Mutating an antibody Fv against a PIN domain protein

The target is a PIN domain protein from Micrococcaceae: MTRLLLDTHVFLWAVAEPKRLSSKARSSITKLENQIFVSPVTAYELSYKHRQGKLPFGAAIITSFGRQVAHLYASELAISSPHTLAAGQLDWDHKDPFDRMLAAQAMVEGLTLVTADENLQVFEPVATLW

The starting Fv, each chain numbered sequentially, is: VH: QVQLQQSDAELVKPGASVKISCKASGYTFKKYYIHWVKQKPEQGLEWIGYIRMENGTTKYNEKFKGKATLTADKSSSTAYMQLNSLTSEDSAVYFCKMNPVRYWGQGTTLTVSS VL: DIVMTQSQKFMSTSLGNRVSVTCKASQNIINALAWFQQKPGQSPKTLIYSASARHSGVPDRFTGSGSGTDFTLTINNVQSEDLAEYFCQQYYSSPYTFGGGTKLEIK

Folding the sequences together gives this model.
């Protein structure tokens, strides 16, 4: 049993394009004994990119966000001040606030972050899967 | 199968400089860090600093600023540490590491003697 | 700087026993802690990262536990090849500091 946090791209692929997941990520996400978490950071990132015209799937995934989380048998992982304080203090030269928040939540909550992003994969305070 | 191959042991005189290399192979990611660590006999380990291989960004332990200079050749996957103005206190085994914790080089023994 | 303290410098045990090595951080490092094994004349080898994640090829008799400031490396069923020095390292905030080490003797 593994406790997984999905990054934003993995969430999108799990919902809309599962063949873009690696075989390891897909099998881990579909394994019923695993706990799957999705952060409100992902909701913010999707909503932000949609307003900027950068979201490839249009508004549907934003308006159905809660249903898509439920469809994956996932739980939302609420953001707390321990998460946000850790994100701001990470000794990491990667400045993307979405990645920093996801990394911090995974560290504080002891989760494995599912991600194809090499920036996250080489940031060793966070355990990653791909 | 990730390997960090360091340059050979060095025997040098006080006041000289030395450049130690660390060549990475077998690692599939393009974005990674090389860290450097000093170990003296019967003493603990000290972190010297890191270099990000992708772009050459460095960070130093304040204790080693001015003593150590970290550089990298991305095309050969090789990191370098230059140690300046050597004294007997610089005699140690120096390790490179890939990323903060995962893979260690074999070590390079530096002996500074008059 | 974050000070990492290993209060036991030496430990002695017998084959097959369980031994625990402790490490204390001077401030909260969440889970950014690694354990290394160093045998005489060799480079360190990573055992545990992220406080509890076992590095590949490490026997399952090595386990890490703890978070925040208090961390433990447990070696179950101690084997003769476990004769080594064990170090913790925090990698939460630079400078990335090490514990002073714990030398394990096997009778």
């Amino acid at each position: 049993m593994t406790r997984l946090l999905l990054d934003t791209h993995v969430f999108l692929w799990a919902v809309a394009e599962p063949k873009r997941l690696s075989s390891k990520a897909r099998s881990s996400i579909t394994k019923l004994e695993n706990q799957i978490f999705v952060s409100p950071v992902t909701a913010y990132e999707l909503s932000y990119k949609h307003r900027q015209g950068k979201l490839p799937f249009g508004a549907a995934i934003i308006t159905s966000f809660g249903r898509q989380v439920a469809h994956l048998y996932a739980s939302e992982l609420a953001i707390s001040s321990p998460h946000t304080l850790a994100a701001g203090q990470l000794d990491w030269d990667h400045k993307d606030p979405f990645d920093r928040m996801l990394a911090a939540q995974a560290m504080v909550e002891g989760l494995t972050l599912v991600t194809a992003d090499e920036n996250l994969q080489v940031f060793e305070p966070v355990a990653t899967l791909w | 199968q990730v390997q960090l191959q360091q340059s050979d042991a060095e025997l040098v005189k006080p006041g000289a400089s030395v450049k130690i290399s660390c060549k990475a192979s077998g690692y599939t990611f393009k974005k990674y860090y090389i860290h450097w660590v000093k170990q003296k006999p019967e003493q603990g380990l000290e972190w010297i600093g890191y270099i990000r291989m992708e772009n050459g960004t460095t960070k130093y332990n304040e204790k080693f600023k001015g003593k150590a200079t970290l550089t990298a050749d991305k095309s050969s996957s090789t990191a370098y540490m230059q140690l300046n103005s050597l004294t007997s206190e610089d005699s140690a085994v120096y390790f490179c590491k890939m990323n903060p914790v995962r893979y260690w080089g074999q070590g390079t023994t530096l002996t500074v003697s008059s | 700087d974050i000070v990492m303290t290993q209060s036991q410098k030496f430990m002695s045990t017998s084959l097959g026993n369980r031994v625990s090595v402790t490490c204390k951080a001077s401030q909260n490092i969440i889970n950014a802690l690694a354990w290394f094994q160093q045998k005489p004349g060799q480079s360190p080898k990573t055992l545990i990262y992220s406080a509890s994640a076992r590095h590949s090829g490490v026997p399952d008799r090595f386990t890490g536990s703890g978070s925040g400031t208090d961390f433990t490396l447990t070696i179950n069923n101690v084997q003769s090849e476990d004769l080594a020095e064990y170090f913790c390292q925090q990698y939460y905030s630079s400078p990335y500091t090490f514990g002073g080490g714990t030398k394990l003797e096997i009778k």

The target site combines acidic residues (D91, D93, E118, E124) with nonpolar ones (M107, V108, V122, P125). The heavy chain meets all these acids, while the light chain covers M107, V108 and P125 and shares D91 and E124. All structures and binding effects here are computed predictions, not experimental findings. Each variant is compared with the template, the best design so far.

The first variant changes Y to V at heavy-chain position 27, which grazes target V122, and I to V at light-chain position 30, which rests against M107 and V108. Predicted affinity falls. Heavy-chain V27 makes no lasting contact, and light-chain V30 keeps M107 but loses V108. Either shortened side chain could be responsible.

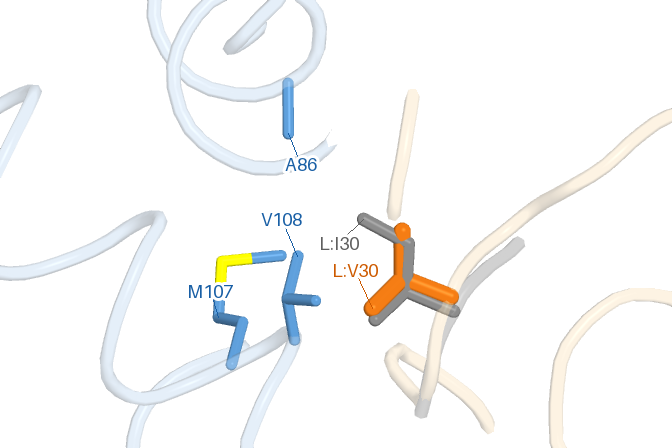
Light-chain I to V at position 30 near target M107 and V108, with the old side chain gray, the new one orange and target residues blue. Each close-up shows one of several predicted models, with close polar atoms joined by dashes; the text follows the consensus of the predictions, so the two can differ.

Light-chain S93, in only faint contact with target D91, becomes N. The mutation is predicted to be neutral. The amide lies against D91 but gains no hydrogen bond, which may explain the lack of effect.

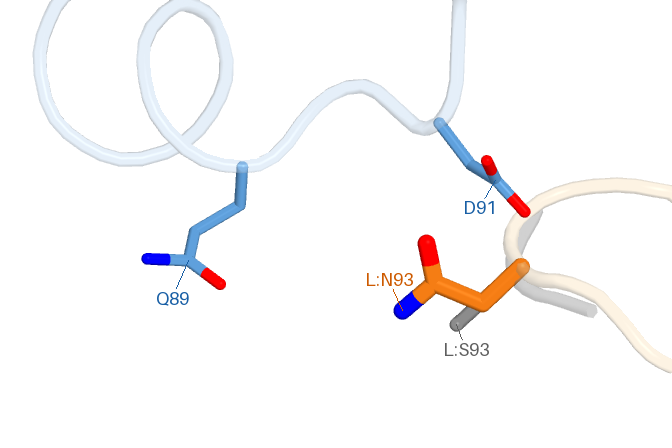
Light-chain S to N at position 93, with target Q89 and D91.

Two heavy-chain mutations follow: T to L at position 28, which has no stable target contact, and T to P at position 57, which brushes D93. Predicted binding is unchanged. Neither replacement engages the target further, suggesting that both positions are peripheral.

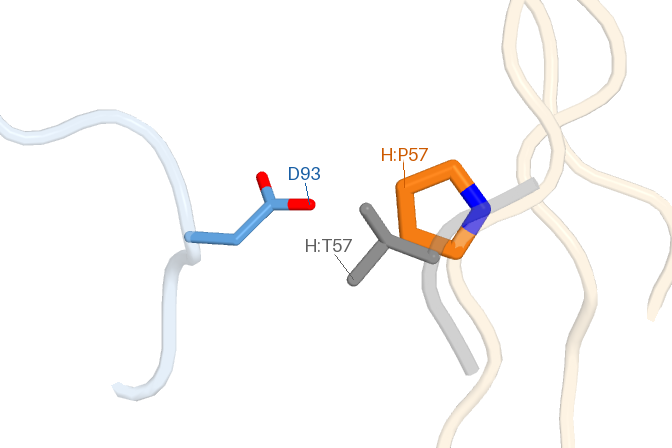
Heavy-chain T to P at position 57, with target D93.

Mutating Y to F at light-chain position 96 removes a hydroxyl that hydrogen-bonds to target D91. The variant scores level with the template in the model. F96 hardly reaches D91, so that bond appears dispensable.

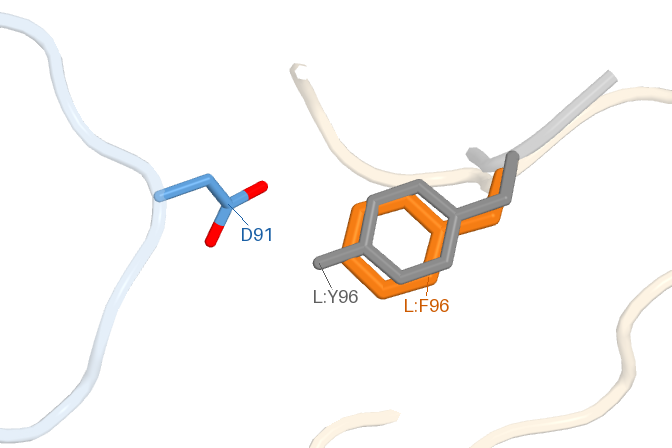
Light-chain Y to F at position 96, with target D91.

The next variant changes K to R at heavy-chain position 31, which contacts target E118 and bonds to it through the backbone, and N to W at light-chain position 31, which lies against M107. Predicted affinity falls sharply. The model cannot place this Fv reliably, so no contacts are available to explain the loss.

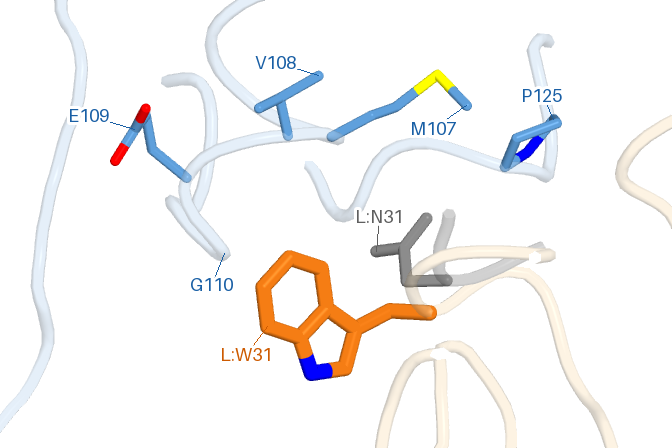
Light-chain N to W at position 31, with target M107 to G110 and P125.

Light-chain N31, beside target M107, now becomes F, while heavy-chain Y32, which skims V122, becomes M. The pair is predicted to be strongly deleterious, and the binding mode is again uncertain. Both variants put an aromatic ring at light-chain position 31, suggesting limited room there, although neither tests it alone.

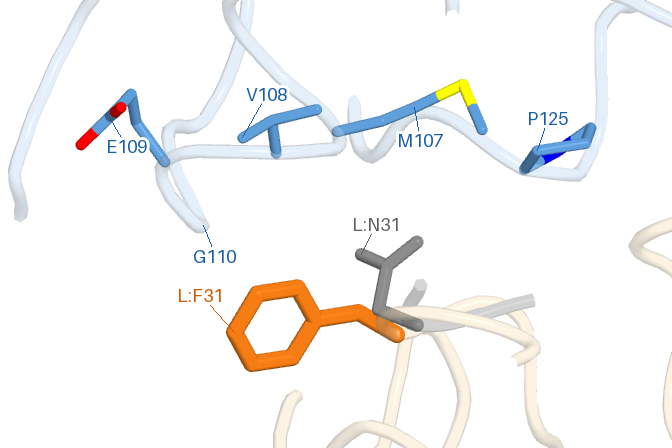
Light-chain N to F at position 31, with target M107 to G110 and P125.

In the light chain, S to R at position 93 is combined with Y to K at position 96; the serine grazes target D91 and the tyrosine hydrogen-bonds to it. Predicted affinity rises, and this variant becomes the template. R93 reaches the backbone of target Q89 with a hydrogen bond, while K96 has little contact with D91. Heavy-chain contacts also shift: K97 gains a salt bridge to E124, and Y33 loses its bond to D93. Added positive charge may suit this acidic surface, but the two contributions cannot be separated.

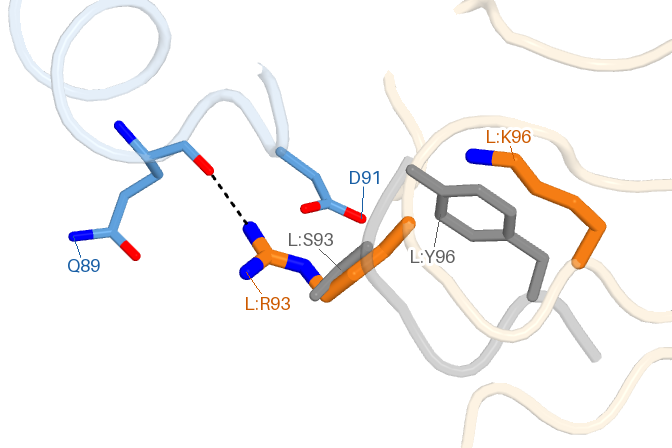
Light-chain S to R at position 93 and Y to K at position 96, with target Q89 and D91.

Heavy-chain R52, which now only brushes target N119, becomes K, and light-chain S94, whose backbone bonds to D91, becomes D. The variant scores above the template in the model, and both mutations are carried forward. K52 forms a salt bridge with target D93. D94 keeps the backbone bond but brings negative charge close to D91, normally a penalty. The salt bridge is a plausible benefit, though it is not tested separately.

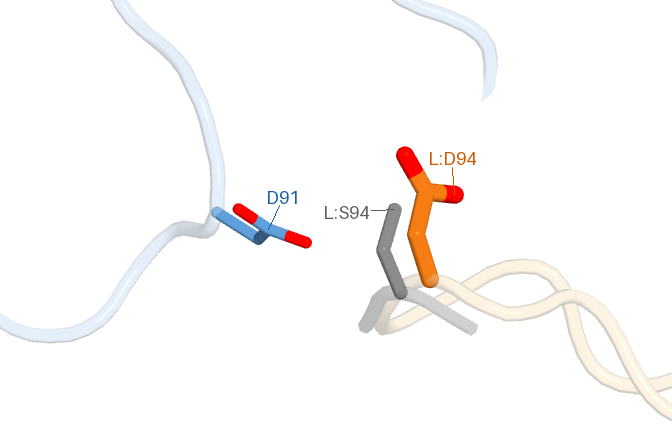
Light-chain S to D at position 94, with target D91.

Another variant changes R to Y at heavy-chain position 102 and R to K at light-chain position 93. These arginines hydrogen-bond to the target backbone at E124 and Q89, respectively. Predicted binding is reduced. Y102 only skims E124, and K93 lies against D91 instead of Q89. Arginine offers a long reach and several hydrogen-bond donors, and losing these at either position may account for the decline.

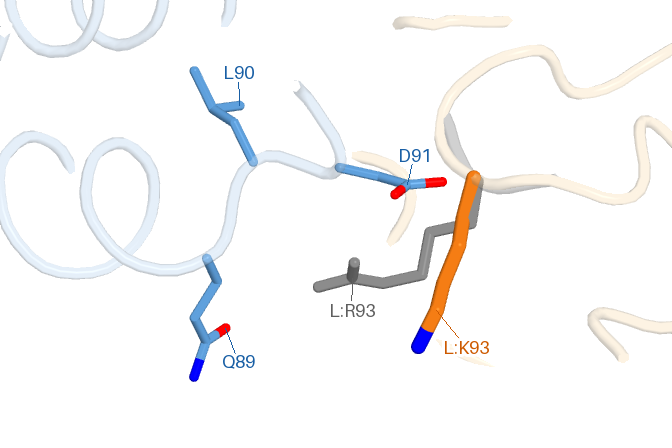
Light-chain R to K at position 93, with target Q89, L90 and D91.

Light-chain Y92, which rests against target M107, is mutated to L. Predicted affinity holds steady. Leucine makes only glancing contacts with D91, M107 and P125, so the ring seems to contribute little.

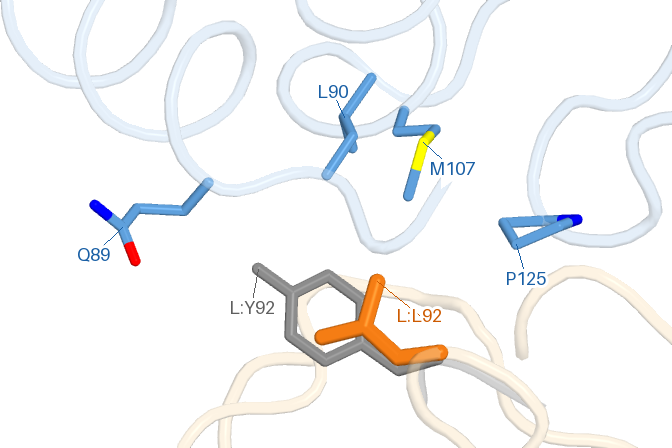
Light-chain Y to L at position 92, with target Q89, L90, M107 and P125.

The same tyrosine next becomes W, while light-chain D94, backbone-bonded to target D91, reverts to S. The combination is predicted to be neutral. W92 spreads across Q89, L90 and M107, but S94 retains little contact with D91 and light-chain A32 loses P125. Gains and losses may cancel.

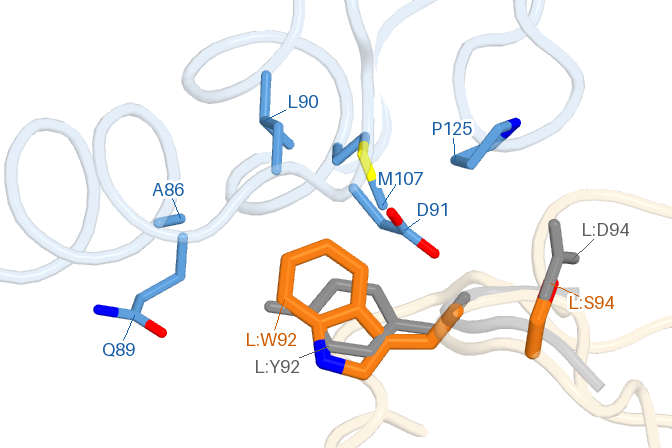
Light-chain Y to W at position 92 and D to S at position 94, with target Q89 to D91, M107 and P125.

Light-chain Y91 lies against target E124 and P125 and is changed to L. This mutation is predicted to be beneficial and joins the template. L91 keeps only the E124 contact, but light-chain S50 gains hydrogen bonds to the backbone of P125 and A127, and heavy-chain K30 regains a backbone bond to E118. The smaller side chain probably lets the target loop settle closer to S50.

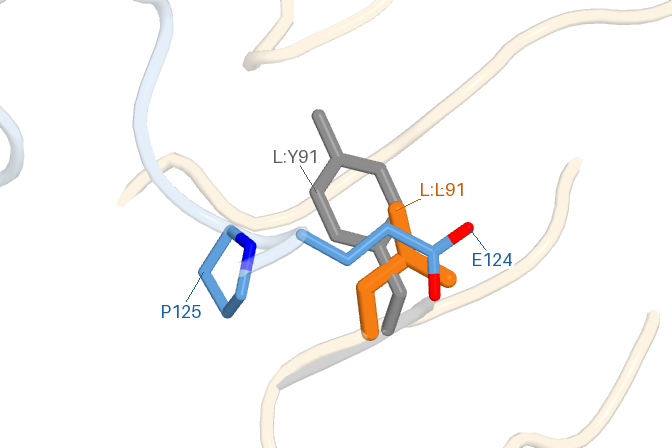
Light-chain Y to L at position 91, with target E124 and P125.

Isoleucine then replaces both heavy-chain F29, which grazes target E118, and light-chain D94, which sits against D91. Predicted binding is unchanged. I29 contacts E118 more closely, and I94 keeps the backbone bond without the charge repulsion. Light-chain K96 gains a salt bridge to E124 as heavy-chain K59 loses its bridge to D91, so the changes may offset one another.

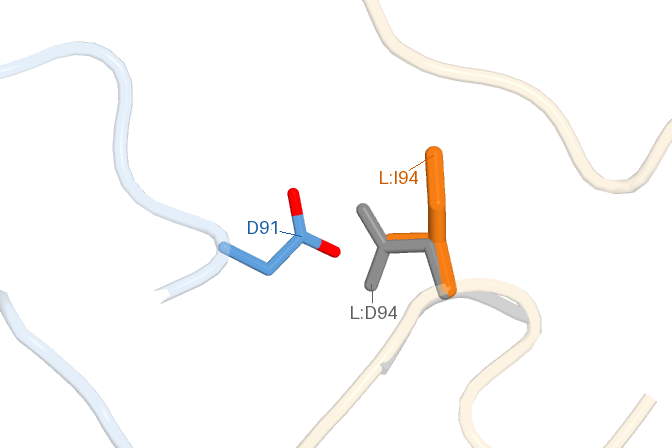
Light-chain D to I at position 94, with target D91.

Two light-chain mutations change S to N at position 50 and R to H at position 93. The serine bonds to the target backbone at P125 and A127, and the arginine at Q89. The variant scores far below the template in the model. These bonds all survive, so the contacts do not readily explain the drop. N50 presses against A127 and light-chain A32 loses P125, which could reflect crowding, but H93 may also contribute.

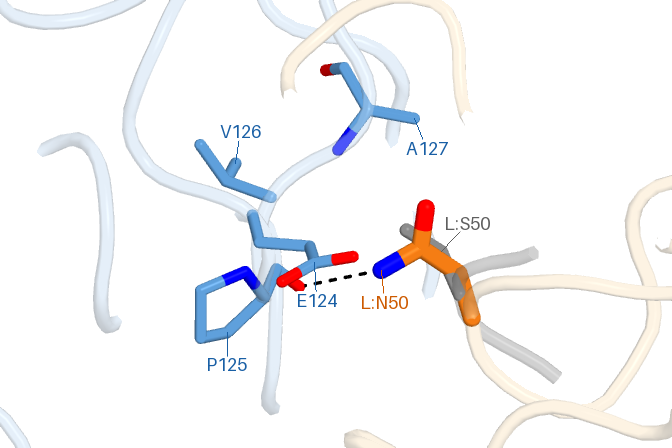
Light-chain S to N at position 50, with target E124 to A127.

Light-chain Y49, a framework residue against target A127, becomes F, and light-chain R93, bonded to Q89, becomes N. Predicted affinity is about the same. F49 keeps its contact, while N93 loses Q89 and merely brushes D91. Neither the tyrosine hydroxyl nor the Q89 bond appears essential in this template.

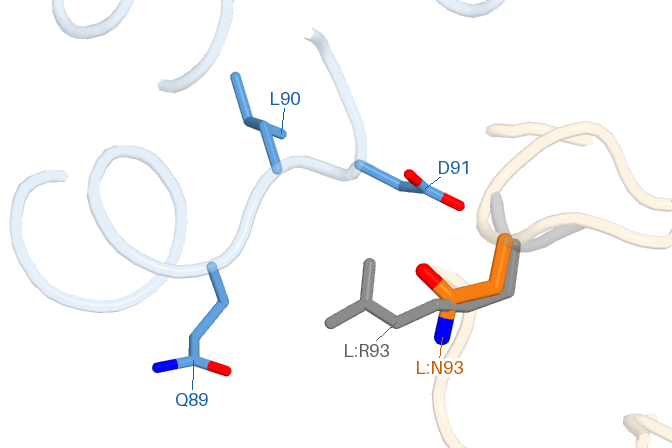
Light-chain R to N at position 93, with target Q89, L90 and D91.

Light-chain S50, with its bonds to the backbone of target P125 and A127, is mutated to R. Predicted affinity falls steeply. R50 lies across P125, V126 and A127 without those bonds. Heavy-chain K30 and K31 also lose their backbone bonds to E118, and K97 its salt bridge to E124. As asparagine hinted, a larger side chain here probably disturbs the fit.

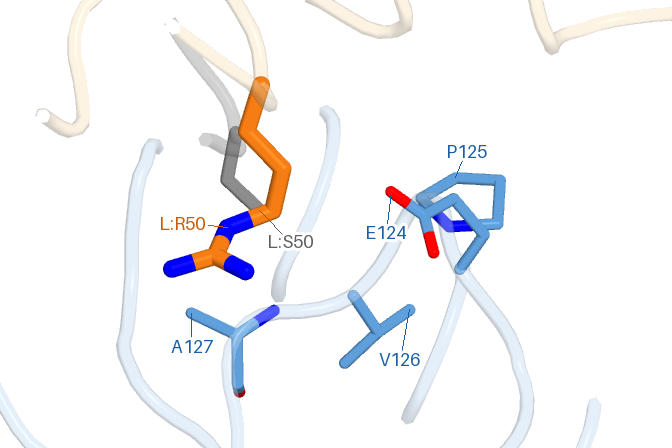
Light-chain S to R at position 50, with target E124 to A127.

Heavy-chain K52, salt-bridged to target D93, becomes L, and light-chain Y92, now only skirting Q89, D91 and M107, becomes F. The pair is predicted to be neutral. L52 has no lasting target contact, while F92 settles against M107 and heavy-chain K31 gains V122. Either the salt bridge matters little or the new packing compensates.

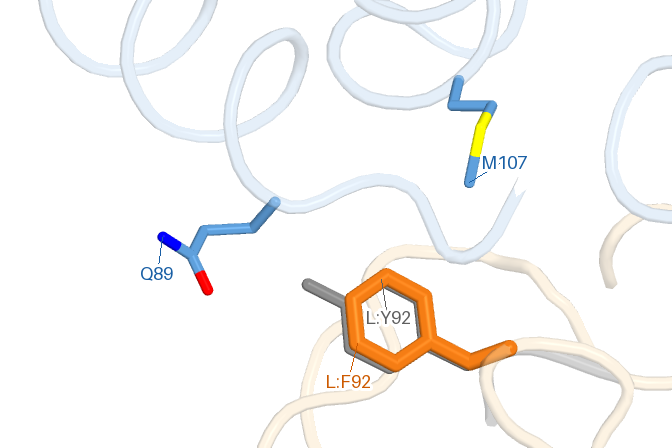
Light-chain Y to F at position 92, with target Q89 and M107.

The best design is therefore the template that acquired light-chain L91: VH: QVQLQQSDAELVKPGASVKISCKASGYTFKKYYIHWVKQKPEQGLEWIGYIKMENGTTKYNEKFKGKATLTADKSSSTAYMQLNSLTSEDSAVYFCKMNPVRYWGQGTTLTVSS VL: DIVMTQSQKFMSTSLGNRVSVTCKASQNIINALAWFQQKPGQSPKTLIYSASARHSGVPDRFTGSGSGTDFTLTINNVQSEDLAEYFCQQLYRDPKTFGGGTKLEIK

It carries R to K at heavy-chain position 52 and, in the light chain, Y to L at 91, S to R at 93, S to D at 94 and Y to K at 96. Its predicted binding is greatly improved over the start, and its interface is modelled with confidence.

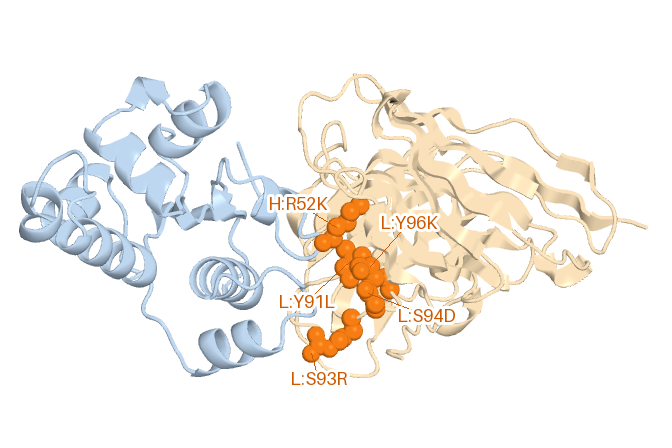
The final complex, with the target pale blue, the binder pale orange and side chains that differ from the start as orange spheres.

For this target, the predictions favor basic residues facing the acids: heavy-chain K59 at D91, K52 at D93, and K97 at E124, although not every salt bridge seems necessary. Backbone hydrogen bonds complete the polar interface, linking heavy-chain K30 and K31 to E118, heavy-chain R102 to E124 and V126, and light-chain R93 to Q89. The nonpolar surface is covered by heavy-chain Y33 and P100 at V122 and light-chain I30 at M107 and V108.

The clearest predicted preferences are in the light chain, beside the target loop from E124 to A127: leucine over tyrosine at position 91, and a small, hydrogen-bonding serine at 50. Light-chain positions 92, 94 and 96 tolerate more variety. The predictions argue against enlarging light-chain S50 and, on evidence from paired mutations only, against aromatic residues at light-chain position 31, shortening light-chain I30 or replacing heavy-chain R102.